# Fitting an antibody Fv to a secreted Gordonia protein

A tryptophan, the bulkiest of side chains, sits in a loop at the site considered here, among strands bearing polar, charged and hydrophobic residues. The target is a secreted protein from Gordonia, or possibly one domain of it, and the binder is an antibody Fv.

Target sequence: MTPSRKTWMIAGAAATAVAAATLGAGPSSAADGKTQTTLYTLANGPCAGTVDVGVGHYPSQAVLFLQSNLLGVGPCSVDLTYTFTPRAGGPSKKFTRHIVGPGVWGTSRDIVSPGKPGIYDVTVSTNAPSVGATKMTIDIQPYRG

Starting Fv: VH: QVQLQESGPGLVAPSQSLSITCTVSGFSDTRTNDNWVRQPPGKGLEWLGMINRYGTTVYNSALKSRLSISKDNSKSQVFLKMNSLHTDDTARYYCARSSLLGDTYWGQGTTLTVSS VL: DIVLTQSPASLSASVGETVTITCRASGNIGRSLAWYQQKQGKSPQLLVYSASIRADGVPSRFSGSGSGTQYSLKINSLQPEDFGSYYCQHDHNGLSTFGGGTKLEIK

A model of the two together, with the target as the first chain:
Amino acid sequence: MTPSRKTWMIAGAAATAVAAATLGAGPSSAADGKTQTTLYTLANGPCAGTVDVGVGHYPSQAVLFLQSNLLGVGPCSVDLTYTFTPRAGGPSKKFTRHIVGPGVWGTSRDIVSPGKPGIYDVTVSTNAPSVGATKMTIDIQPYRG
Amino acid sequence: QVQLQESGPGLVAPSQSLSITCTVSGFSDTRTNDNWVRQPPGKGLEWLGMINRYGTTVYNSALKSRLSISKDNSKSQVFLKMNSLHTDDTARYYCARSSLLGDTYWGQGTTLTVSS
Amino acid sequence: DIVLTQSPASLSASVGETVTITCRASGNIGRSLAWYQQKQGKSPQLLVYSASIRADGVPSRFSGSGSGTQYSLKINSLQPEDFGSYYCQHDHNGLSTFGGGTKLEIK
């Protein structure tokens, strides 16, 4: 992320303002890390391709997203597992989605309840040979009203 | 802000082909599905097909033999081609972009009239 | 392919009434169902997704429900701006399907 020199910075007569979005949002919105990744998989069966993976915000919950694009000559599958581990402590929660191919497979607005609001380390894994960055971080936000 | 704008020929004779272009601006995430939807006058919405970021297409099975969707990511454009037009293909044609998180953006649509 | 059957096809109601629109799927769609509102001359706008979750900015008088093959959209205490057409929609593996629509008219 390039440093922004947006005209509005810290509010106040004497101060150079920082980006207004940081000052206008609650402190927890700045705690997200990487929230999307792409894995490259050989799948189980005669297929190979990509799985676009991510986590998004939903009040007191999270949205999973997942779309695969598998190329192949016969039926294939792969299980993708999200593991949410709260930084505040407590047990991890797992959510698994069964991907089928060849072709496009995916979820839309897949809402899950990993636990209380707060920062989670999210690791993705599969049951097939796969490569790519597997770690994400999301700060699940509470309802405000 | 995100904007989608369809452009097409407006009027086409039967048996000819349709080409419509959707130009997208203000959108930076490439993990999207781009959809074409049409609406005949006074009738409901009909999904035509989708193209994803990798160029993979899925089509309405009833229209598949006549449809082709493609894209040019360098110009932020999505294309719809439909062959062998009938007067029943008269409709407003929309493009719509969905992020994988479910945010969906629609164009205003462009009208196609198929008239002999 | 999944077919969505909406009913009624048209509906007349007065401001302040409560109406319910239904959408039946030809197979189990696992609550992967959205509702759109389309006002005359405008593009469709998302109201509800995942069967029951309101999109941002949608008034609480709109509520979606259902599971399996049966889904409904309820509009409590109709307002003048609620008249128009409503569509259910299902996505699966990139393939999308719309219901036939319901035209909601002022009585």

All structures here are computed, and every effect on binding is a prediction drawn from those models, not a measurement. HC and LC mark the binder's heavy and light chains, each numbered sequentially. Each variant is built on the incumbent, the best design so far, and its changes are kept only if it does better.

## 1. HC R53L/L100I

The predicted affinity of HC R53L/L100I falls sharply. In the incumbent, HC Arg53 of CDR-H2 forms a salt bridge with target Asp52, while HC Leu100 of CDR-H3 lies against target Phe65 and Gln67. Leucine cannot pair with an acid, and isoleucine branches closer to the backbone, which may spoil the fit. The variant yields no reliable bound structure, and either change could be responsible.

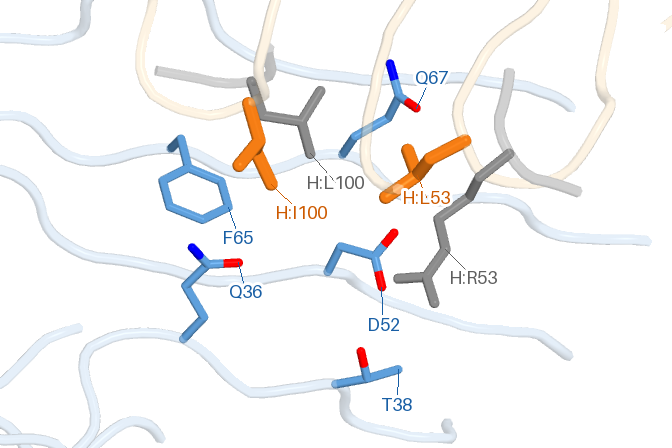
HC R53L/L100I is laid onto the earlier pose near target Asp52, Phe65 and Gln67, with old side chains gray, new ones orange and target residues blue. In every panel, a dashed line is a polar contact in that particular model; only those that persist from model to model count as bonds in the text.

## 2. HC L101P

HC L101P is expected to bind far less avidly than the incumbent. HC Leu101 of CDR-H3 rests on target Gly56 and Phe65, and its backbone hydrogen-bonds to target Arg109. Proline shortens the side chain's reach and constrains the backbone, so it may disturb both roles. The model finds no convincing placement for this variant.

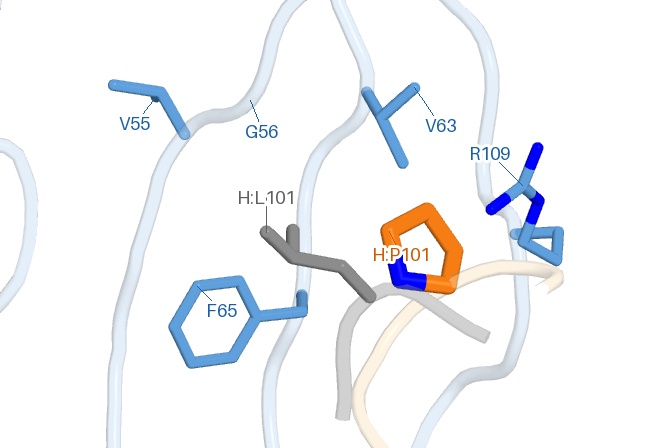
HC L101P is laid onto the earlier pose beside target Gly56, Phe65 and Arg109.

## 3. HC T104V and LC N93R

HC T104V with LC N93R is predicted to leave the Fv better able to bind, and it becomes the incumbent. HC position 104 has no lasting target contact before or after. In CDR-L3, LC Arg93 still lies against target Trp105 but gives up the asparagine's hydrogen bonds to that residue and to the backbone of target Gly106. Arginine's long chain and flat, charged tip generally suit an aromatic ring.

The Fv also shifts: HC Arg31 meets target Thr37, HC Leu100 meets target Gln36 and Val53, and LC Ser50 loses its hydrogen bond to the backbone of target Arg109. The gain may come from this resettling, and neither change can be credited alone.

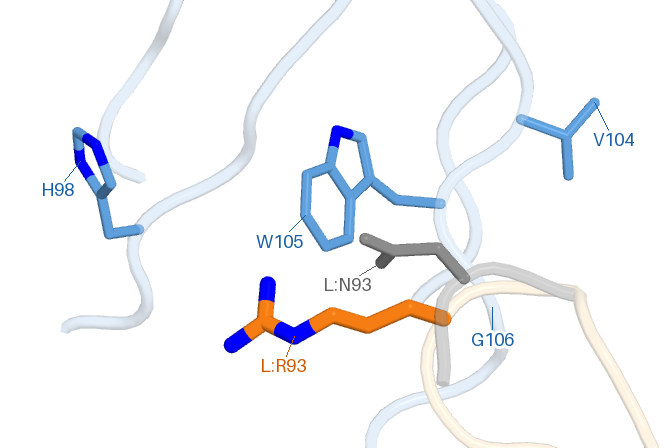
LC N93R is shown with target Val104, Trp105 and Gly106.

## 4. LC D91R

If LC D91R is introduced, binding is expected to weaken. In the incumbent, LC Asp91 of CDR-L3 forms a salt bridge with target Arg109. The new arginine only grazes target Thr107, and the Fv moves. Replacing an attractive charge pair with like charges is a plausible cause.

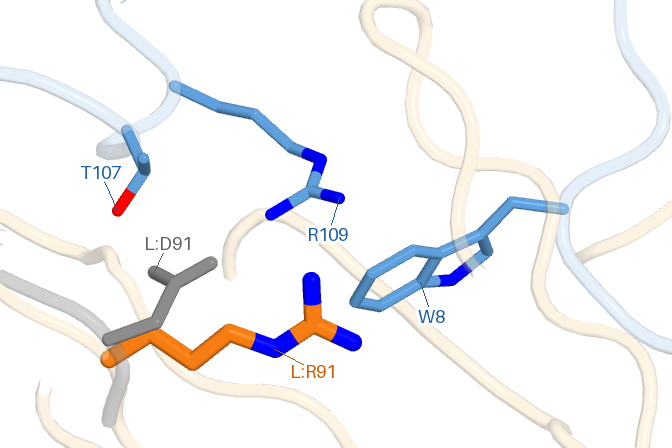
LC D91R is shown with target Thr107 and Arg109.

## 5. HC D103F

For HC D103F, modelled affinity is much worse. HC Asp103 of CDR-H3 has no consistent target contact in the incumbent, and the variant has no dependable bound structure, so contacts do not explain the loss. The aspartate may matter for the loop's shape or charge.

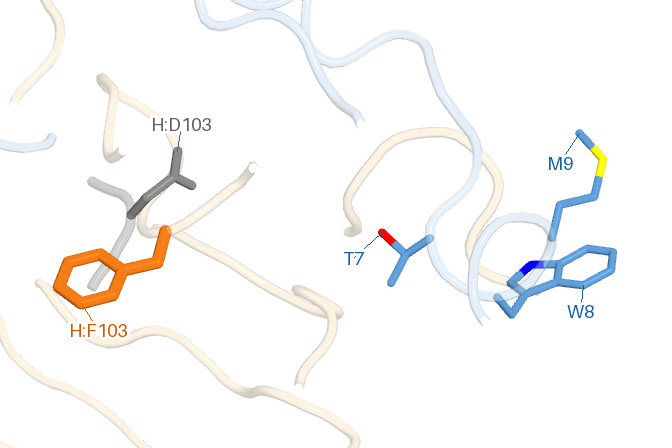
HC D103F is shown near target Thr7, Trp8 and Met9.

## 6. HC D29H and LC D91N

The predicted affinity of HC D29H with LC D91N decreases. HC Asp29 of CDR-H1 hydrogen-bonds to target Gln36, which the histidine merely brushes. LC Asn91 loses the salt bridge to target Arg109 and, with the Fv in a different pose, lightly touches target Gly12 and Ala13. Asparagine keeps aspartate's shape without its charge, which suggests that the charge matters, although the HC change may contribute.

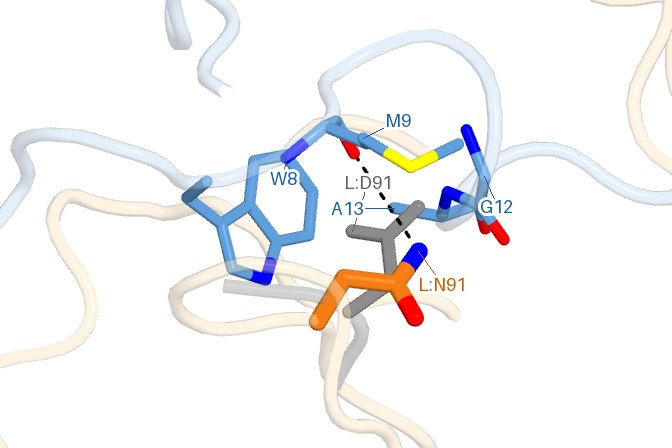
LC D91N is shown near target Gly12 and Ala13, with the old binder laid onto the new pose.

## 7. LC G30R/R93G

LC G30R/R93G is predicted to bind about as well as the incumbent, which stays in place. LC Gly30 of CDR-L1 skims target Arg109, whereas the arginine finds no steady partner. LC Gly93 gives up the packing against target Trp105, retaining only a faint touch there and at target Val104.

As the Fv shifts, HC Leu100 gains target Gln67 and LC Ile53 gains target Ile111, while HC Tyr54 loses its hydrogen bond to target Asp52. These effects may cancel, so close packing on the tryptophan appears replaceable.

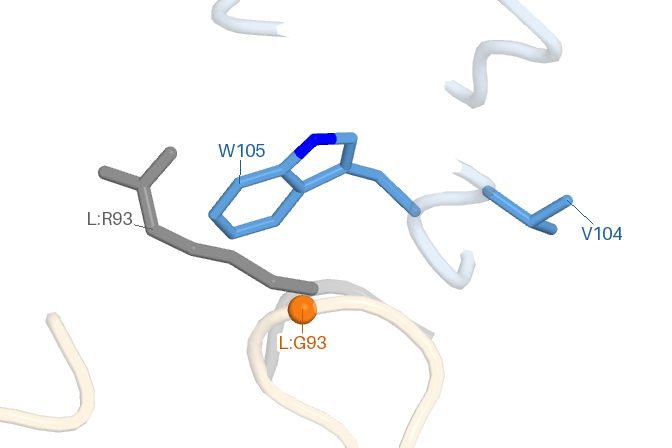
LC R93G is shown beside target Val104 and Trp105, with the old binder laid onto the new pose.

## 8. LC D91L

LC D91L is predicted to leave the Fv far less able to bind. Leucine offers no counterpart to the charge of target Arg109, and no credible complex emerges. Positive, neutral polar and hydrophobic replacements for LC Asp91 have all appeared in poorer variants, and the loss of the salt bridge is a likely common cause.

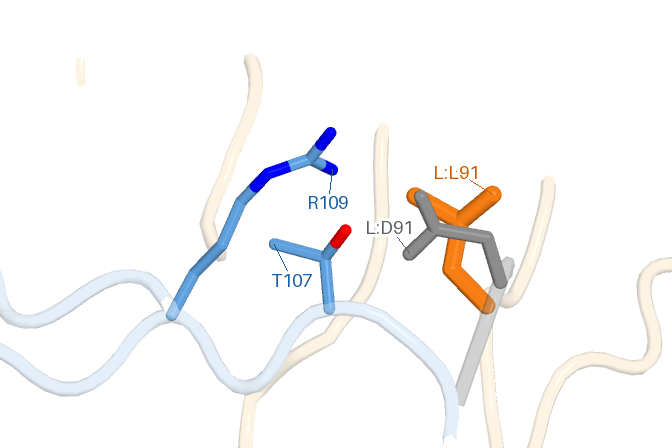
LC D91L is laid onto the earlier pose near target Thr107 and Arg109.

## 9. LC S50Q

With LC S50Q, the computed verdict is weaker binding. LC Ser50 of CDR-L2 sits against target Arg109. Glutamine keeps that contact and also reaches target Ser108, packing against it and hydrogen-bonding to its backbone.

However, the Fv moves. HC Leu100 exchanges target Gln36 and Val53 for Gln67, HC Arg31 leaves target Thr37, and LC Ile53 picks up target Ile111. The longer side chain may win local contacts at the cost of the overall fit.

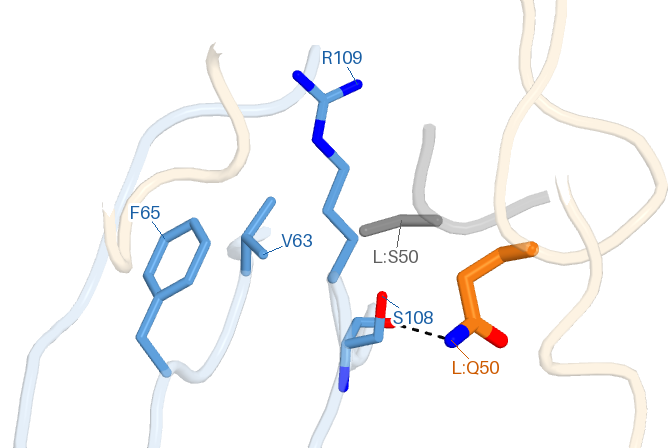
LC S50Q is shown with target Ser108 and Arg109.

## 10. HC R31L/L101Y

For HC R31L/L101Y, predicted affinity worsens. HC Arg31 of CDR-H1 lies along target Gln36, Thr37 and Asp52, hydrogen-bonds to target Thr38 and forms a salt bridge with target Asp52. Leucine retains only nonpolar contact with that aspartate.

At HC position 101, tyrosine keeps target Phe65 but trades Gln36 and Gly54 for Pro27, Val55 and Gly56. The Fv shifts, and HC Leu100 loses target Gln36, Asp52 and Val53. Either the missing charge or the larger ring could account for the decline.

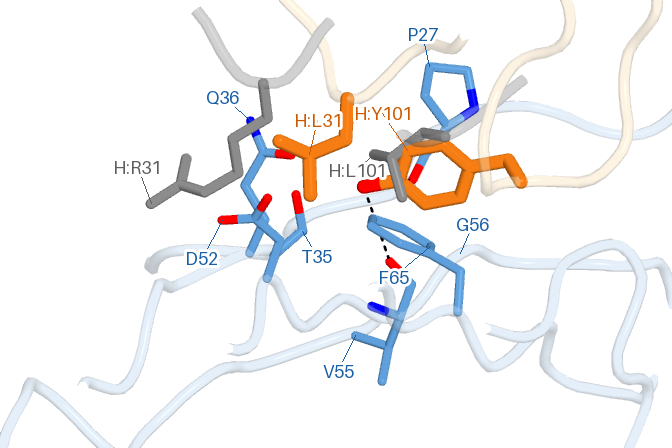
HC R31L/L101Y is shown with target Gln36, Asp52, Val55, Gly56 and Phe65.

## 11. LC S50W/R93Y

The modelled affinity of LC S50W/R93Y drops steeply. LC Trp50 extends the serine's contact with target Arg109 to Asp110 and Ile111, while LC Tyr93 lies against target Trp105 as the arginine does. The pose shifts, but no lost contact explains the result. As with glutamine, bulk at LC position 50 may displace the Fv, though the tyrosine could share the blame.

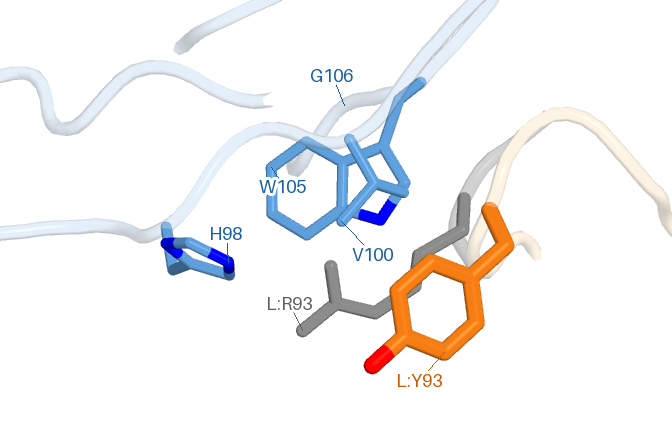
LC R93Y is shown with target Val100, Trp105 and Gly106.

## 12. HC Y105D

HC Y105D is predicted to bind more avidly than the incumbent, and it takes that place. HC Tyr105 of CDR-H3 lies against target Arg5, whereas the aspartate just reaches target Lys6. In the shifted pose, neighboring HC Asp103 forms a salt bridge with target Arg5. An acid plausibly suits this basic stretch, and removing the ring may give its neighbor access.

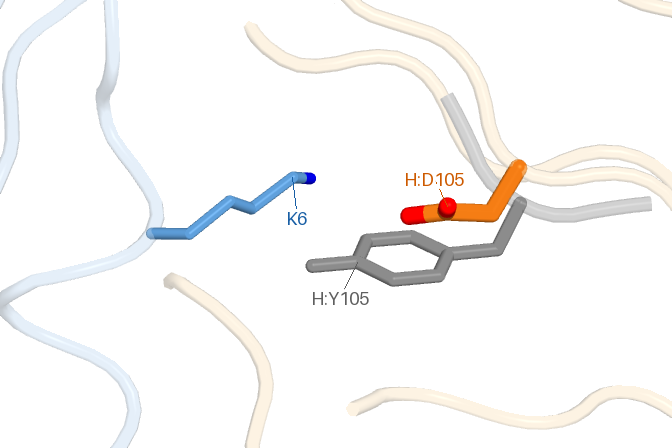
HC Y105D is shown near target Lys6, with the old binder laid onto the new pose.

## 13. HC Y54A

HC Y54A is expected to leave the Fv much less able to bind. HC Tyr54 of CDR-H2 covers target Thr50, Asp52 and Asn69 and hydrogen-bonds to that aspartate. Alanine retains only a glancing contact with target Asn69, and HC Asn52 loses its hydrogen bond to the same residue as the Fv moves. The tyrosine probably both fills this surface and steadies its neighbors.

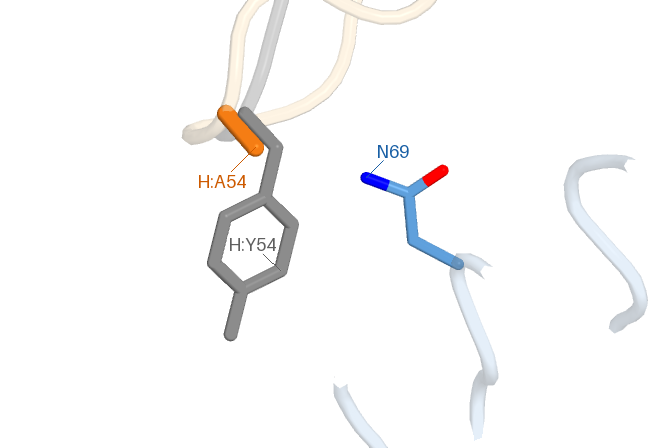
HC Y54A is shown near target Asn69, with the old binder laid onto the new pose.

## 14. HC T56G/G102P

If HC T56G/G102P is introduced, binding is predicted to suffer badly. HC Thr56 of CDR-H2 hydrogen-bonds to target Asn69 and rests on target Val104, which glycine scarcely reaches. In CDR-H3, HC Gly102 brushes target Arg109, while proline lies against target Phe65 instead.

The pose shifts, HC Asn52 loses its hydrogen bond to target Asn69, and HC Tyr54 no longer packs against target Asp52. A loosened CDR-H2 or a stiffened CDR-H3 could be responsible.

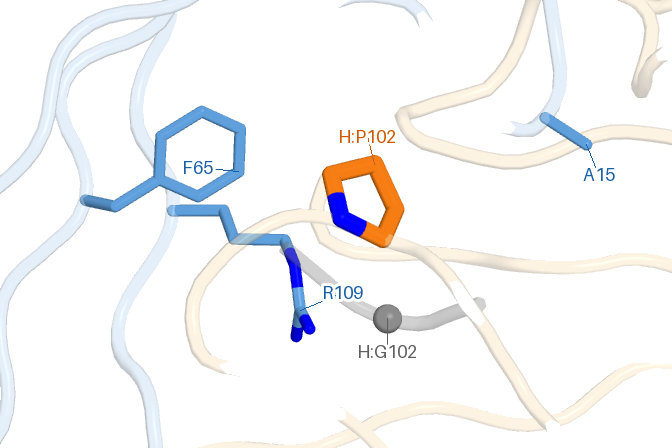
HC G102P is shown with target Phe65 and Arg109.

## The best design

The best design is variant 12, carrying HC T104V/Y105D and LC N93R. It is predicted to bind far better than the starting Fv, and its interface is modelled with confidence.

Final Fv: VH: QVQLQESGPGLVAPSQSLSITCTVSGFSDTRTNDNWVRQPPGKGLEWLGMINRYGTTVYNSALKSRLSISKDNSKSQVFLKMNSLHTDDTARYYCARSSLLGDVDWGQGTTLTVSS VL: DIVLTQSPASLSASVGETVTITCRASGNIGRSLAWYQQKQGKSPQLLVYSASIRADGVPSRFSGSGSGTQYSLKINSLQPEDFGSYYCQHDHRGLSTFGGGTKLEIK

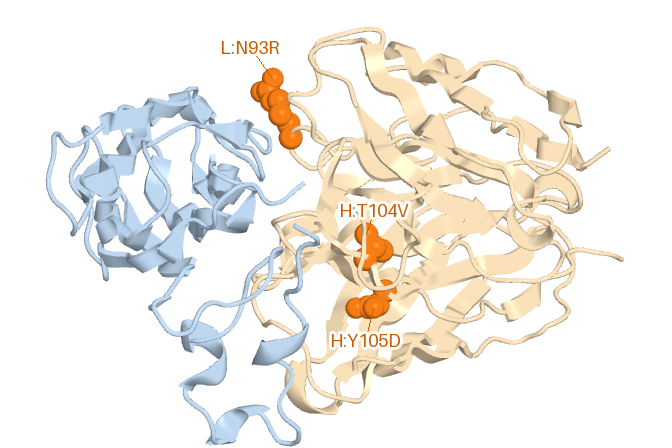
The final complex shows the target in pale blue and the binder in pale orange, with side chains that differ from the start as orange spheres.

## What this target wants

The predictions favor matching the target's charges. Target Arg109 wants an acid at LC position 91, and the basic Arg5 and Lys6 suit aspartates at HC positions 103 and 105. Target Asp52 pairs with HC Arg31 and Arg53, although both arginines are tested only alongside other changes.

On the strands, the models favor HC Tyr54, with its ring and hydroxyl, supported by HC Asn52 and Thr56 hydrogen-bonding to target Asn69. Target Phe65 suits leucines at HC positions 100 and 101. LC position 50 appears best kept small, while LC position 93, beside target Trp105, seems more forgiving.

The predictions argue against removing these charge pairs, trimming the CDR-H2 side chains, and placing proline or new aromatic bulk in the middle of CDR-H3. Added local contacts offer no assurance of better predicted binding when the whole Fv moves to accommodate them.